Student: The target is an XRE family transcriptional regulator from Labedella.

Target sequence: MGHLEQSWSEAVAATIRAELARRRIRAGTLASVLGLGRTATYDRVNGVVPFDTSELLLVAEHLGMSVEDLVRDAGGRAR

Starting minibinder sequence: PSEEARRVVRESARMSAVEVFGRAVIAIRAGDPRARAYIDAFRRFHPGEPRFGDRLQRLYERVRAQ

Folding the sequences together gives this model.
Amino acid sequence: MGHLEQSWSEAVAATIRAELARRRIRAGTLASVLGLGRTATYDRVNGVVPFDTSELLLVAEHLGMSVEDLVRDAGGRAR
Amino acid sequence: PSEEARRVVRESARMSAVEVFGRAVIAIRAGDPRARAYIDAFRRFHPGEPRFGDRLQRLYERVRAQ
């Protein structure tokens, strides 16, 4: 955990997890939003695999946030 | 290009589109002089993401207008 890319990917996932929790949305419900299977969805939510741009747009729309605000909040965690 | 711009390009070449986008957004909102370099790096390394590139340019113009 010393590379900015890993830290950023984890910060994005952590931000999404925090927003899901705040809204009481189960992470598994993102599978249909993302068009992914369960394992692939959890890999992204847990920070194992980075979200790509299309996936971030879908998640941001689902959460009622702009993608700009989502990445700004993640940047506060990543430093 | 300046040393800072060269460093931004070098660092951005290793980054995903999402990471460069996020760094650009932060730089723009902070008034960081590197903001333009991040926007240019995004467009150079992620030309398949025109919507994200357009979002960066619009944000940049909006922040500068205030």

Tutor: Every structure and every verdict on binding here comes from a prediction, not a measurement.

Student: Should the binder variant with F21L, I26V and E49Q be considered a downgrade from the starting sequence?

Tutor: Yes, a large predicted downgrade. Originally, binder Phe21 rests against target Val67, Glu68 and Val71, Ile26 meets target Trp8, and Glu49 hydrogen-bonds to target Thr53. The variant cannot be placed reliably, so no single mutation can be blamed. The start remains the parent sequence, which changes only when a variant improves on it.

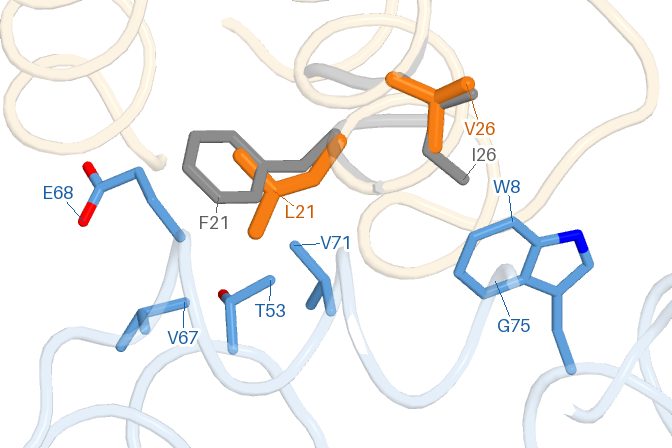
F21L and I26V near target Trp8, Val67, Glu68 and Val71, with old side chains gray, new ones orange and target residues blue. Only one of the repeated predictions is pictured each time, with dashes for its possible hydrogen bonds; the text follows the consensus of the predictions, so the two can differ.

Student: Is E49D bad news for binding?

Tutor: No, it is predicted to be neither good nor bad. In this binder loop, the shorter Asp49 touches and hydrogen-bonds to target Thr53 as glutamate does, so either carboxylate seems to serve. The parent sequence stays.

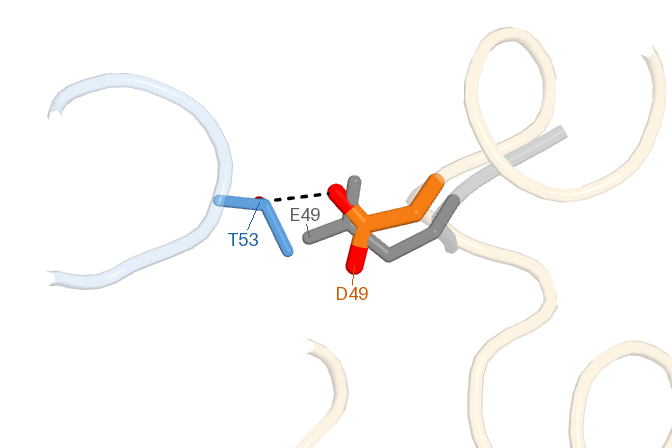
E49D beside target Thr53.

Student: After E19L, I26E and F52W, how well does the binder bind?

Tutor: Less well than before, by prediction. Binder Leu19 keeps target Trp8 and adds Leu4 and Glu5, while binder Trp52 adds target Leu56 to its neighbours Thr53, Leu57 and Val67. But Glu26 loses isoleucine's contact with target Trp8. Trading that hydrophobic contact for a charge may outweigh the gains.

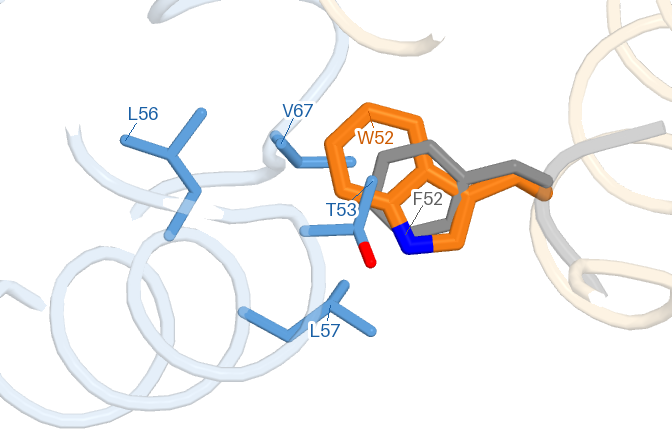
F52W among target Thr53, Leu56, Leu57 and Val67.

Student: Is the variant with R14Q, I26L and R29K worse at binding than the parent sequence?

Tutor: No, their predicted binding is comparable, and it is not adopted. Binder Leu26 reaches target Arg72 as well as Trp8. Lys29, like arginine, forms a salt bridge with target Asp69 but holds a positive charge near target Arg72, which it now touches. Binder position 14 has no lasting contact either way.

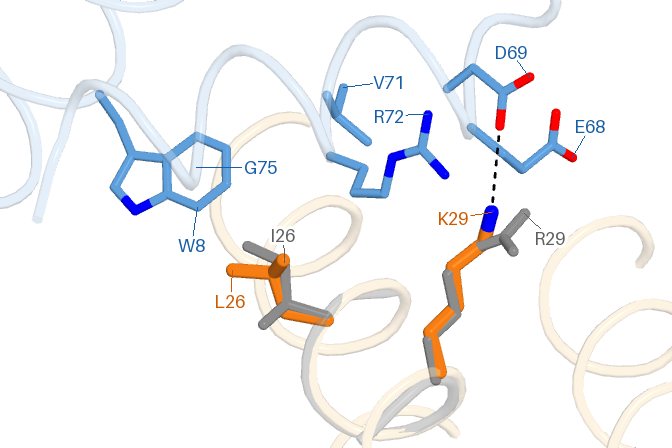
R29K and I26L with target Trp8, Asp69 and Arg72.

Student: Is the combination of G22V, V25I and R55P an upgrade?

Tutor: No, a steep computed downgrade, with no trustworthy bound structure. Binder Gly22 grazes target Trp8 and Val71, and binder Val25 lies against target Glu68 and Val71, so larger residues might crowd them. Proline cannot replace Arg55's salt bridge to target Glu68 and may distort the binder's helix 4. Any of these could contribute.

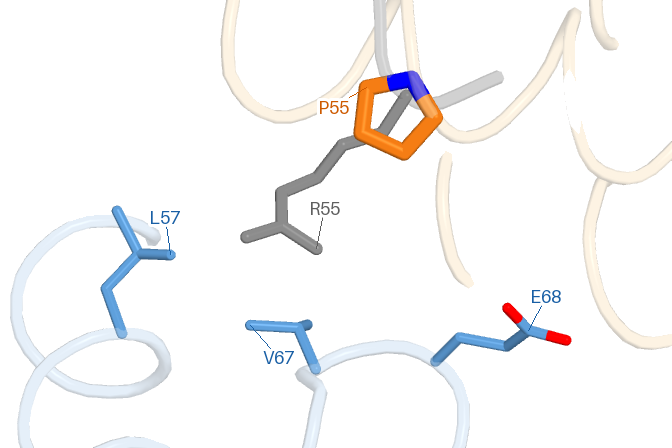
R55P near target Leu57, Val67 and Glu68.

Student: What do V8T, A17V and I26L do to binding?

Tutor: They strengthen predicted binding, and this variant becomes the parent sequence. On the binder's helix 2, Val17 settles against target Thr53, which alanine only brushes. Leu26 again spans target Trp8 and Arg72, and binder Arg29 now touches that arginine too. Binder position 8 stays off the interface. Since I26L also appears in a neutral variant, the fuller packing of Val17 is a plausible contributor, though it is not isolated.

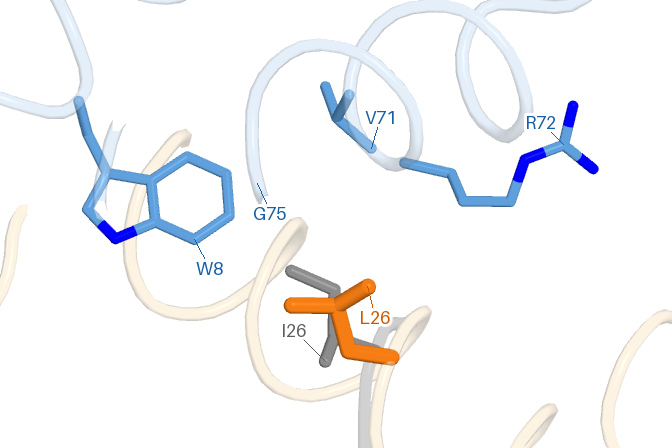
I26L with target Trp8, Val71, Arg72 and Gly75.

Student: Should the variant with V18I, E49D and R51E count as a downgrade?

Tutor: No, it is a predicted upgrade and the new parent sequence. Binder Ile18 meets target Leu56 as valine does, and Asp49 keeps the hydrogen bond to target Thr53. Glu51 gives up arginine's hydrogen bond to target Ser54 and most of its contact with target Leu57. These contacts do not explain the gain.

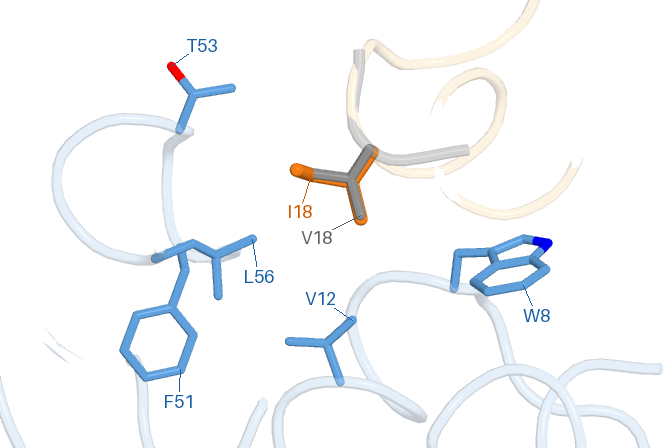
V18I near target Trp8, Val12, Phe51, Thr53 and Leu56.

Student: Are A13E, R29L and D54R bad news for binding?

Tutor: No, the prediction is good news, and all three are carried forward. Binder positions 13 and 54 make no lasting contact before or after. Leu29 still leans on target Arg72, but without arginine's positive charge, so relief of repulsion is a reasonable inference.

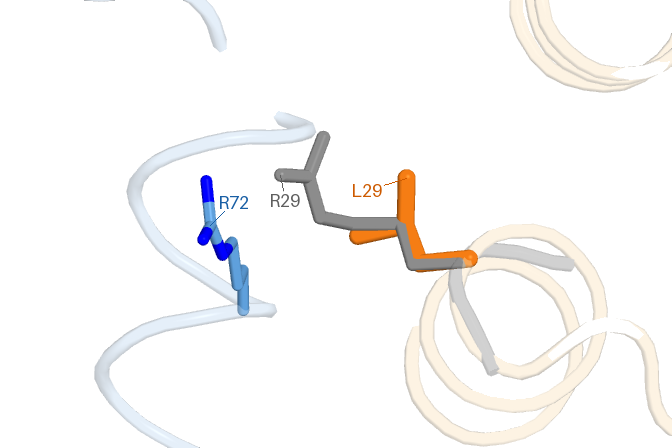
R29L beside target Arg72.

Student: How well does the binder bind after E13A, D49L and E61D?

Tutor: Far less well, the prediction suggests, and its placement becomes uncertain. Of these binder positions, only 49 engages the target in the parent sequence. Leucine's side chain cannot hydrogen-bond to target Thr53, which makes it the leading suspect, although the other mutations could act indirectly.

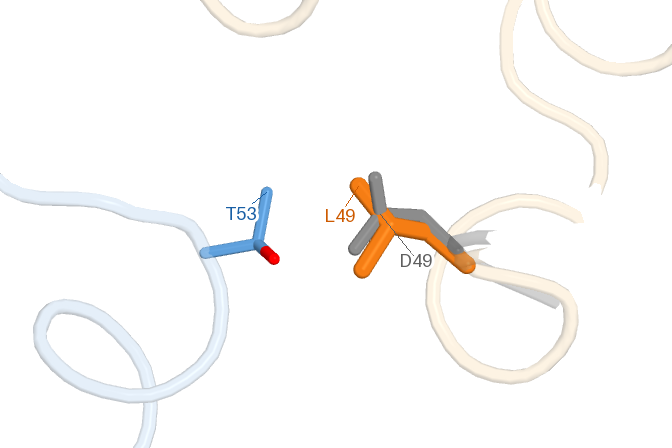
D49L beside target Thr53, with the variant overlaid on the earlier design's pose.

Student: Is F21L alone worse at binding than the parent sequence?

Tutor: Yes, it is modelled as far worse. Binder Phe21 lies across target Val67, Glu68 and Val71, whereas leucine only skims target Thr53, Val67 and Val71. Binder Arg55 also loses its packing against target Val67 and Glu68. The broad aromatic ring apparently fills this patch and helps keep its neighbour seated.

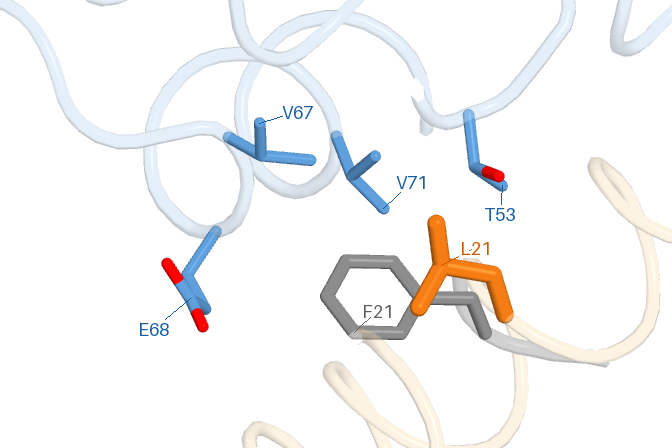
F21L with target Thr53, Val67, Glu68 and Val71.

Student: Is L26W an upgrade?

Tutor: No, a predicted downgrade. In this parent sequence, Leu26 touches target Trp8 and Gly75. Tryptophan hydrogen-bonds to the backbone of target Arg72 and lies along Arg72, Gly75 and Gly76, but leaves Trp8. Binder Arg23 also loses target Trp8, and binder Val25 loses target Val71. The new hydrogen bond seems not to repay the lost hydrophobic packing.

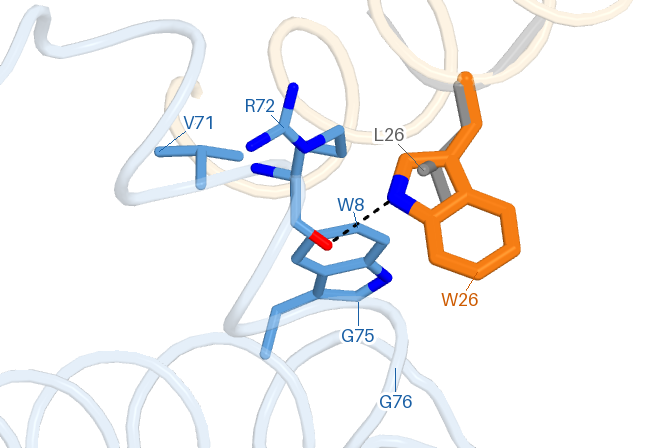
L26W among target Trp8, Val71, Arg72, Gly75 and Gly76.

Student: What happens to binding with V17A, E19Q and F52H?

Tutor: Predicted binding weakens sharply, leaving no dependable pose. In the parent sequence, Val17 meets target Thr53, Glu19 meets target Trp8, and Phe52 covers target Thr53, Leu57 and Val67. Alanine offers less surface, and polar histidine may suit that largely hydrophobic patch poorly, but the effects cannot be separated.

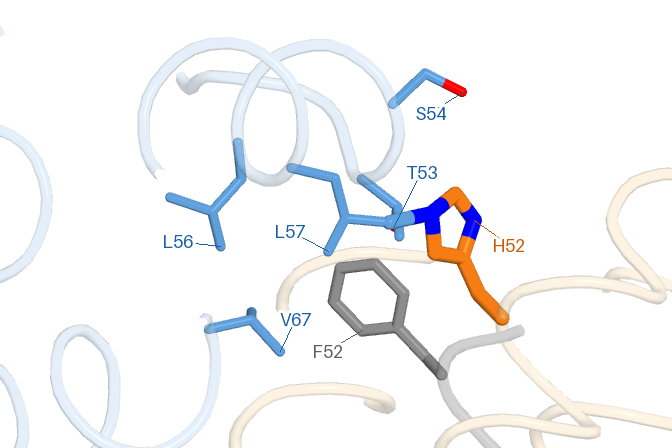
F52H near target Thr53, Leu56, Leu57 and Val67.

Student: Should F21M be considered a downgrade from the parent sequence?

Tutor: Yes, a large one in the prediction. Binder Phe21's contacts with target Val67, Glu68 and Val71 give way to a complex that cannot be modelled with confidence. Methionine and leucine are both hydrophobic and each fares badly alone, so the ring's flat, rigid shape probably matters.

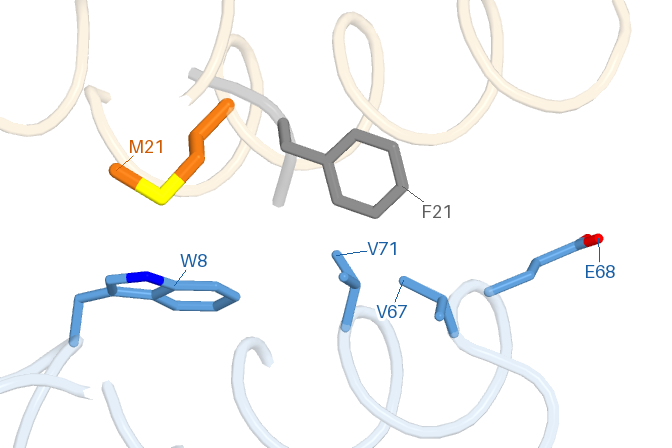
F21M with target Trp8, Val67, Glu68 and Val71.

Student: Do I18V, E19R and L29Y spell bad news for binding?

Tutor: Yes, very bad news for predicted binding. Binder Val18 still meets target Leu56, Arg19 adds a salt bridge to target Glu5, and Tyr29 adds a hydrogen bond to target Asp69. However, binder Arg23 loses target Trp8 and binder Val25 loses target Val71, as with L26W. That packing may be worth more than the added polar contacts.

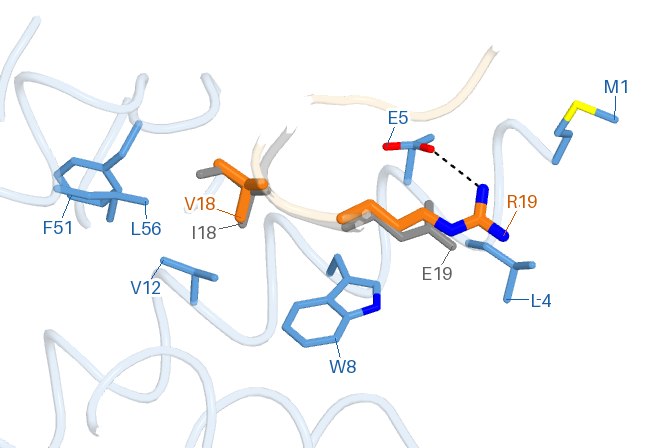
I18V and E19R near target Leu4, Glu5, Trp8 and Leu56.

Student: After L29D, how well does the binder bind?

Tutor: It is expected to bind better than before, and the mutation joins the parent sequence. Where leucine simply rests on target Arg72, binder Asp29 forms a salt bridge, and binder Val25 gains contact with the same arginine. This lone mutation earns the credit, most likely by complementing the target's positive charge.

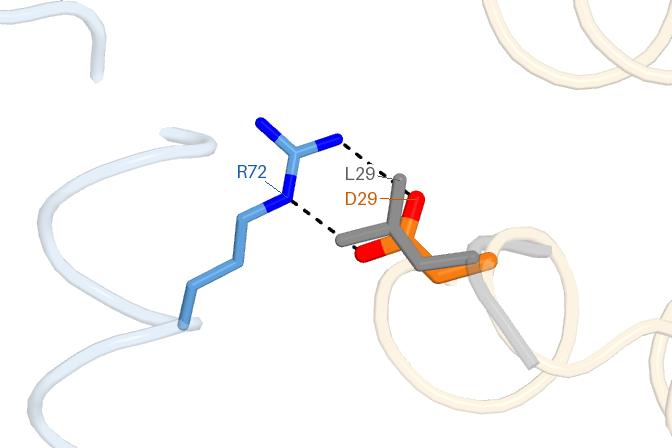
L29D beside target Arg72.

Student: Does the variant with F21K, G22L and R55L bind worse than the parent sequence?

Tutor: Yes, far worse by prediction, with no reliable docked arrangement. Binder Lys21 replaces the ring facing target Val67 and Val71 with a charged chain. Leu22 adds bulk where glycine lies close to target Trp8, and Leu55 cannot keep the salt bridge to target Glu68. Each is a plausible cost.

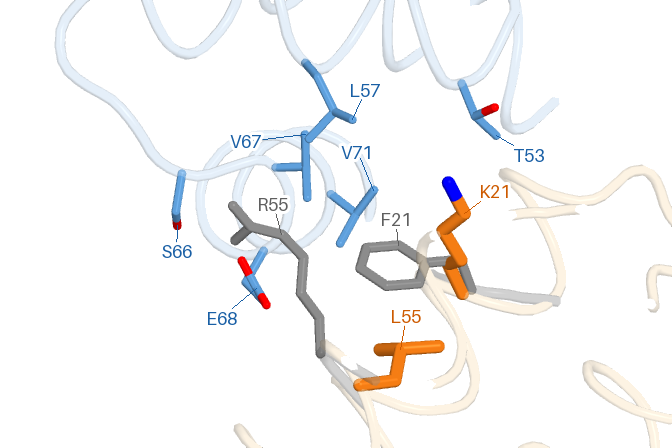
R55L and F21K near target Val67, Glu68 and Val71, with the variant overlaid on the earlier design's pose.

Student: Is the variant with L26V, D29E and D49L an upgrade?

Tutor: No, a computed downgrade. Binder Glu29 preserves the salt bridge to target Arg72, though binder Val25 loses its contact there. The shorter Val26 hardly reaches target Trp8, and Leu49 loses the hydrogen bond to target Thr53. Those losses probably outweigh a new contact between binder Ile18 and target Thr53.

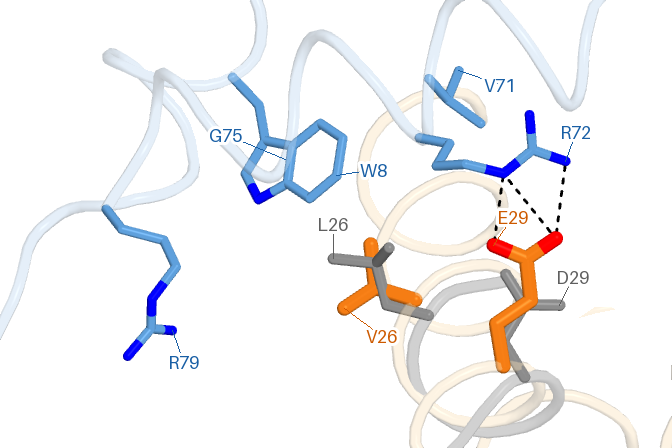
L26V and D29E with target Trp8, Val71, Arg72 and Gly75.

Student: What do V17I, R23L and D29N do to binding?

Tutor: They greatly weaken modelled binding. Binder Ile17 still meets target Thr53, and Leu23 still meets target Trp8. Neutral Asn29, however, loses the salt bridge to target Arg72, and binder Val25 comes away from target Val71. The missing charge may contribute, but it need not explain so large a drop, since an earlier parent sequence has uncharged Leu29.

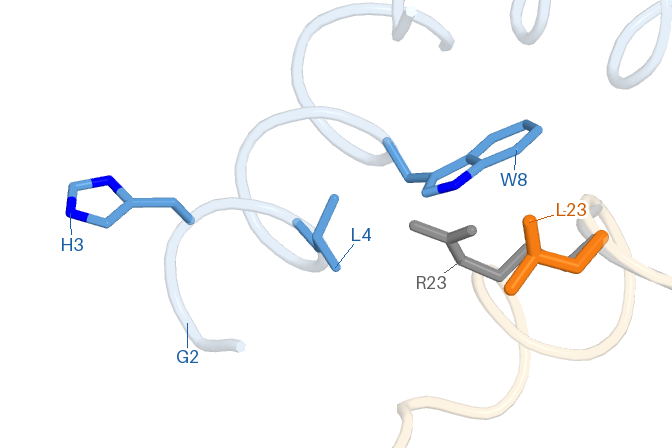
R23L near target Gly2, His3, Leu4 and Trp8.

Student: Should the variant with M15K, R23S and F52V be regarded as a downgrade?

Tutor: Yes, a large predicted downgrade. Binder Val52 keeps target Thr53 but loses Leu57 and Val67, and binder Ser23 scarcely reaches target Trp8. The binder shifts: its Glu11, Arg14 and Lys15 meet target Pro50, its Arg14 nears the like-charged target Arg44, and its Asp49 loses packing against target Thr53. The smaller side chains may no longer hold the original position.

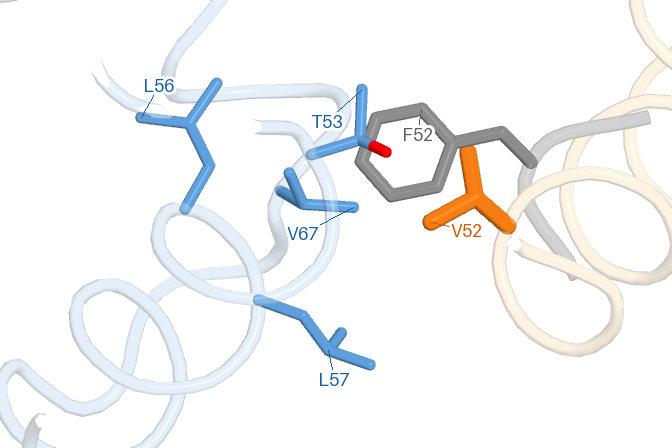
F52V among target Thr53, Leu56, Leu57 and Val67.

Student: Which design is best overall?

Tutor: The parent sequence reached with L29D, which has a confidently modelled interface and far better predicted binding than the start. Altogether it carries V8T, A13E, A17V, V18I, I26L, R29D, E49D, R51E and D54R.

Its sequence is: PSEEARRTVRESERMSVIEVFGRAVLAIDAGDPRARAYIDAFRRFHPGDPEFGRRLQRLYERVRAQ

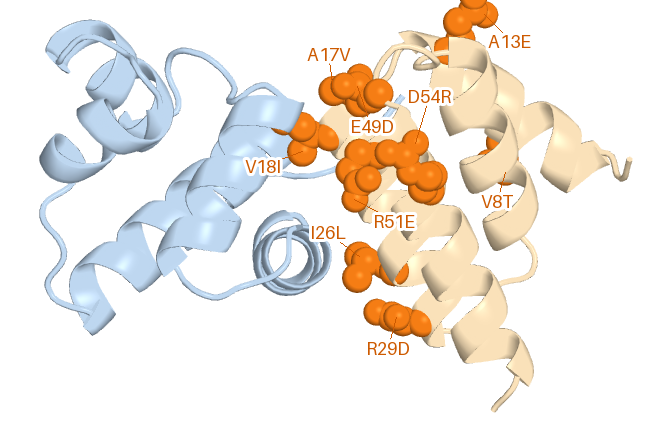
The whole final complex, with the target pale blue, the binder pale orange and side chains that differ from the start as orange spheres.

Student: What does this target want from a binder?

Tutor: The predictions favor a closely fitted hydrophobic centre with matching polar groups around it. Single mutations give the clearest evidence, on the binder's helix 2. Position 21 does best with phenylalanine over target Val67 and Val71, position 26 with leucine rather than tryptophan beside target Trp8, and position 29 with aspartate opposite target Arg72.

Support for the rest comes mostly from combined mutations and is less certain. On helix 2, the favored binder sets Val17 against target Thr53, Ile18 against target Leu56, the long Glu19 and Arg23 against target Trp8, and Val25 against target Val71. Its loop position 49 takes either acidic residue to hydrogen-bond with target Thr53. On its helix 4, Phe52 covers target Leu57 and Val67, and Arg55 pairs with target Glu68.

The predictions argue against removing the binder's ring at 21 and, more tentatively, against bulk at 22, leucine at 49, small or polar residues at 52, and proline or leucine at 55. They also disfavor new polar contacts that come at the cost of packing against target Trp8 and Val71.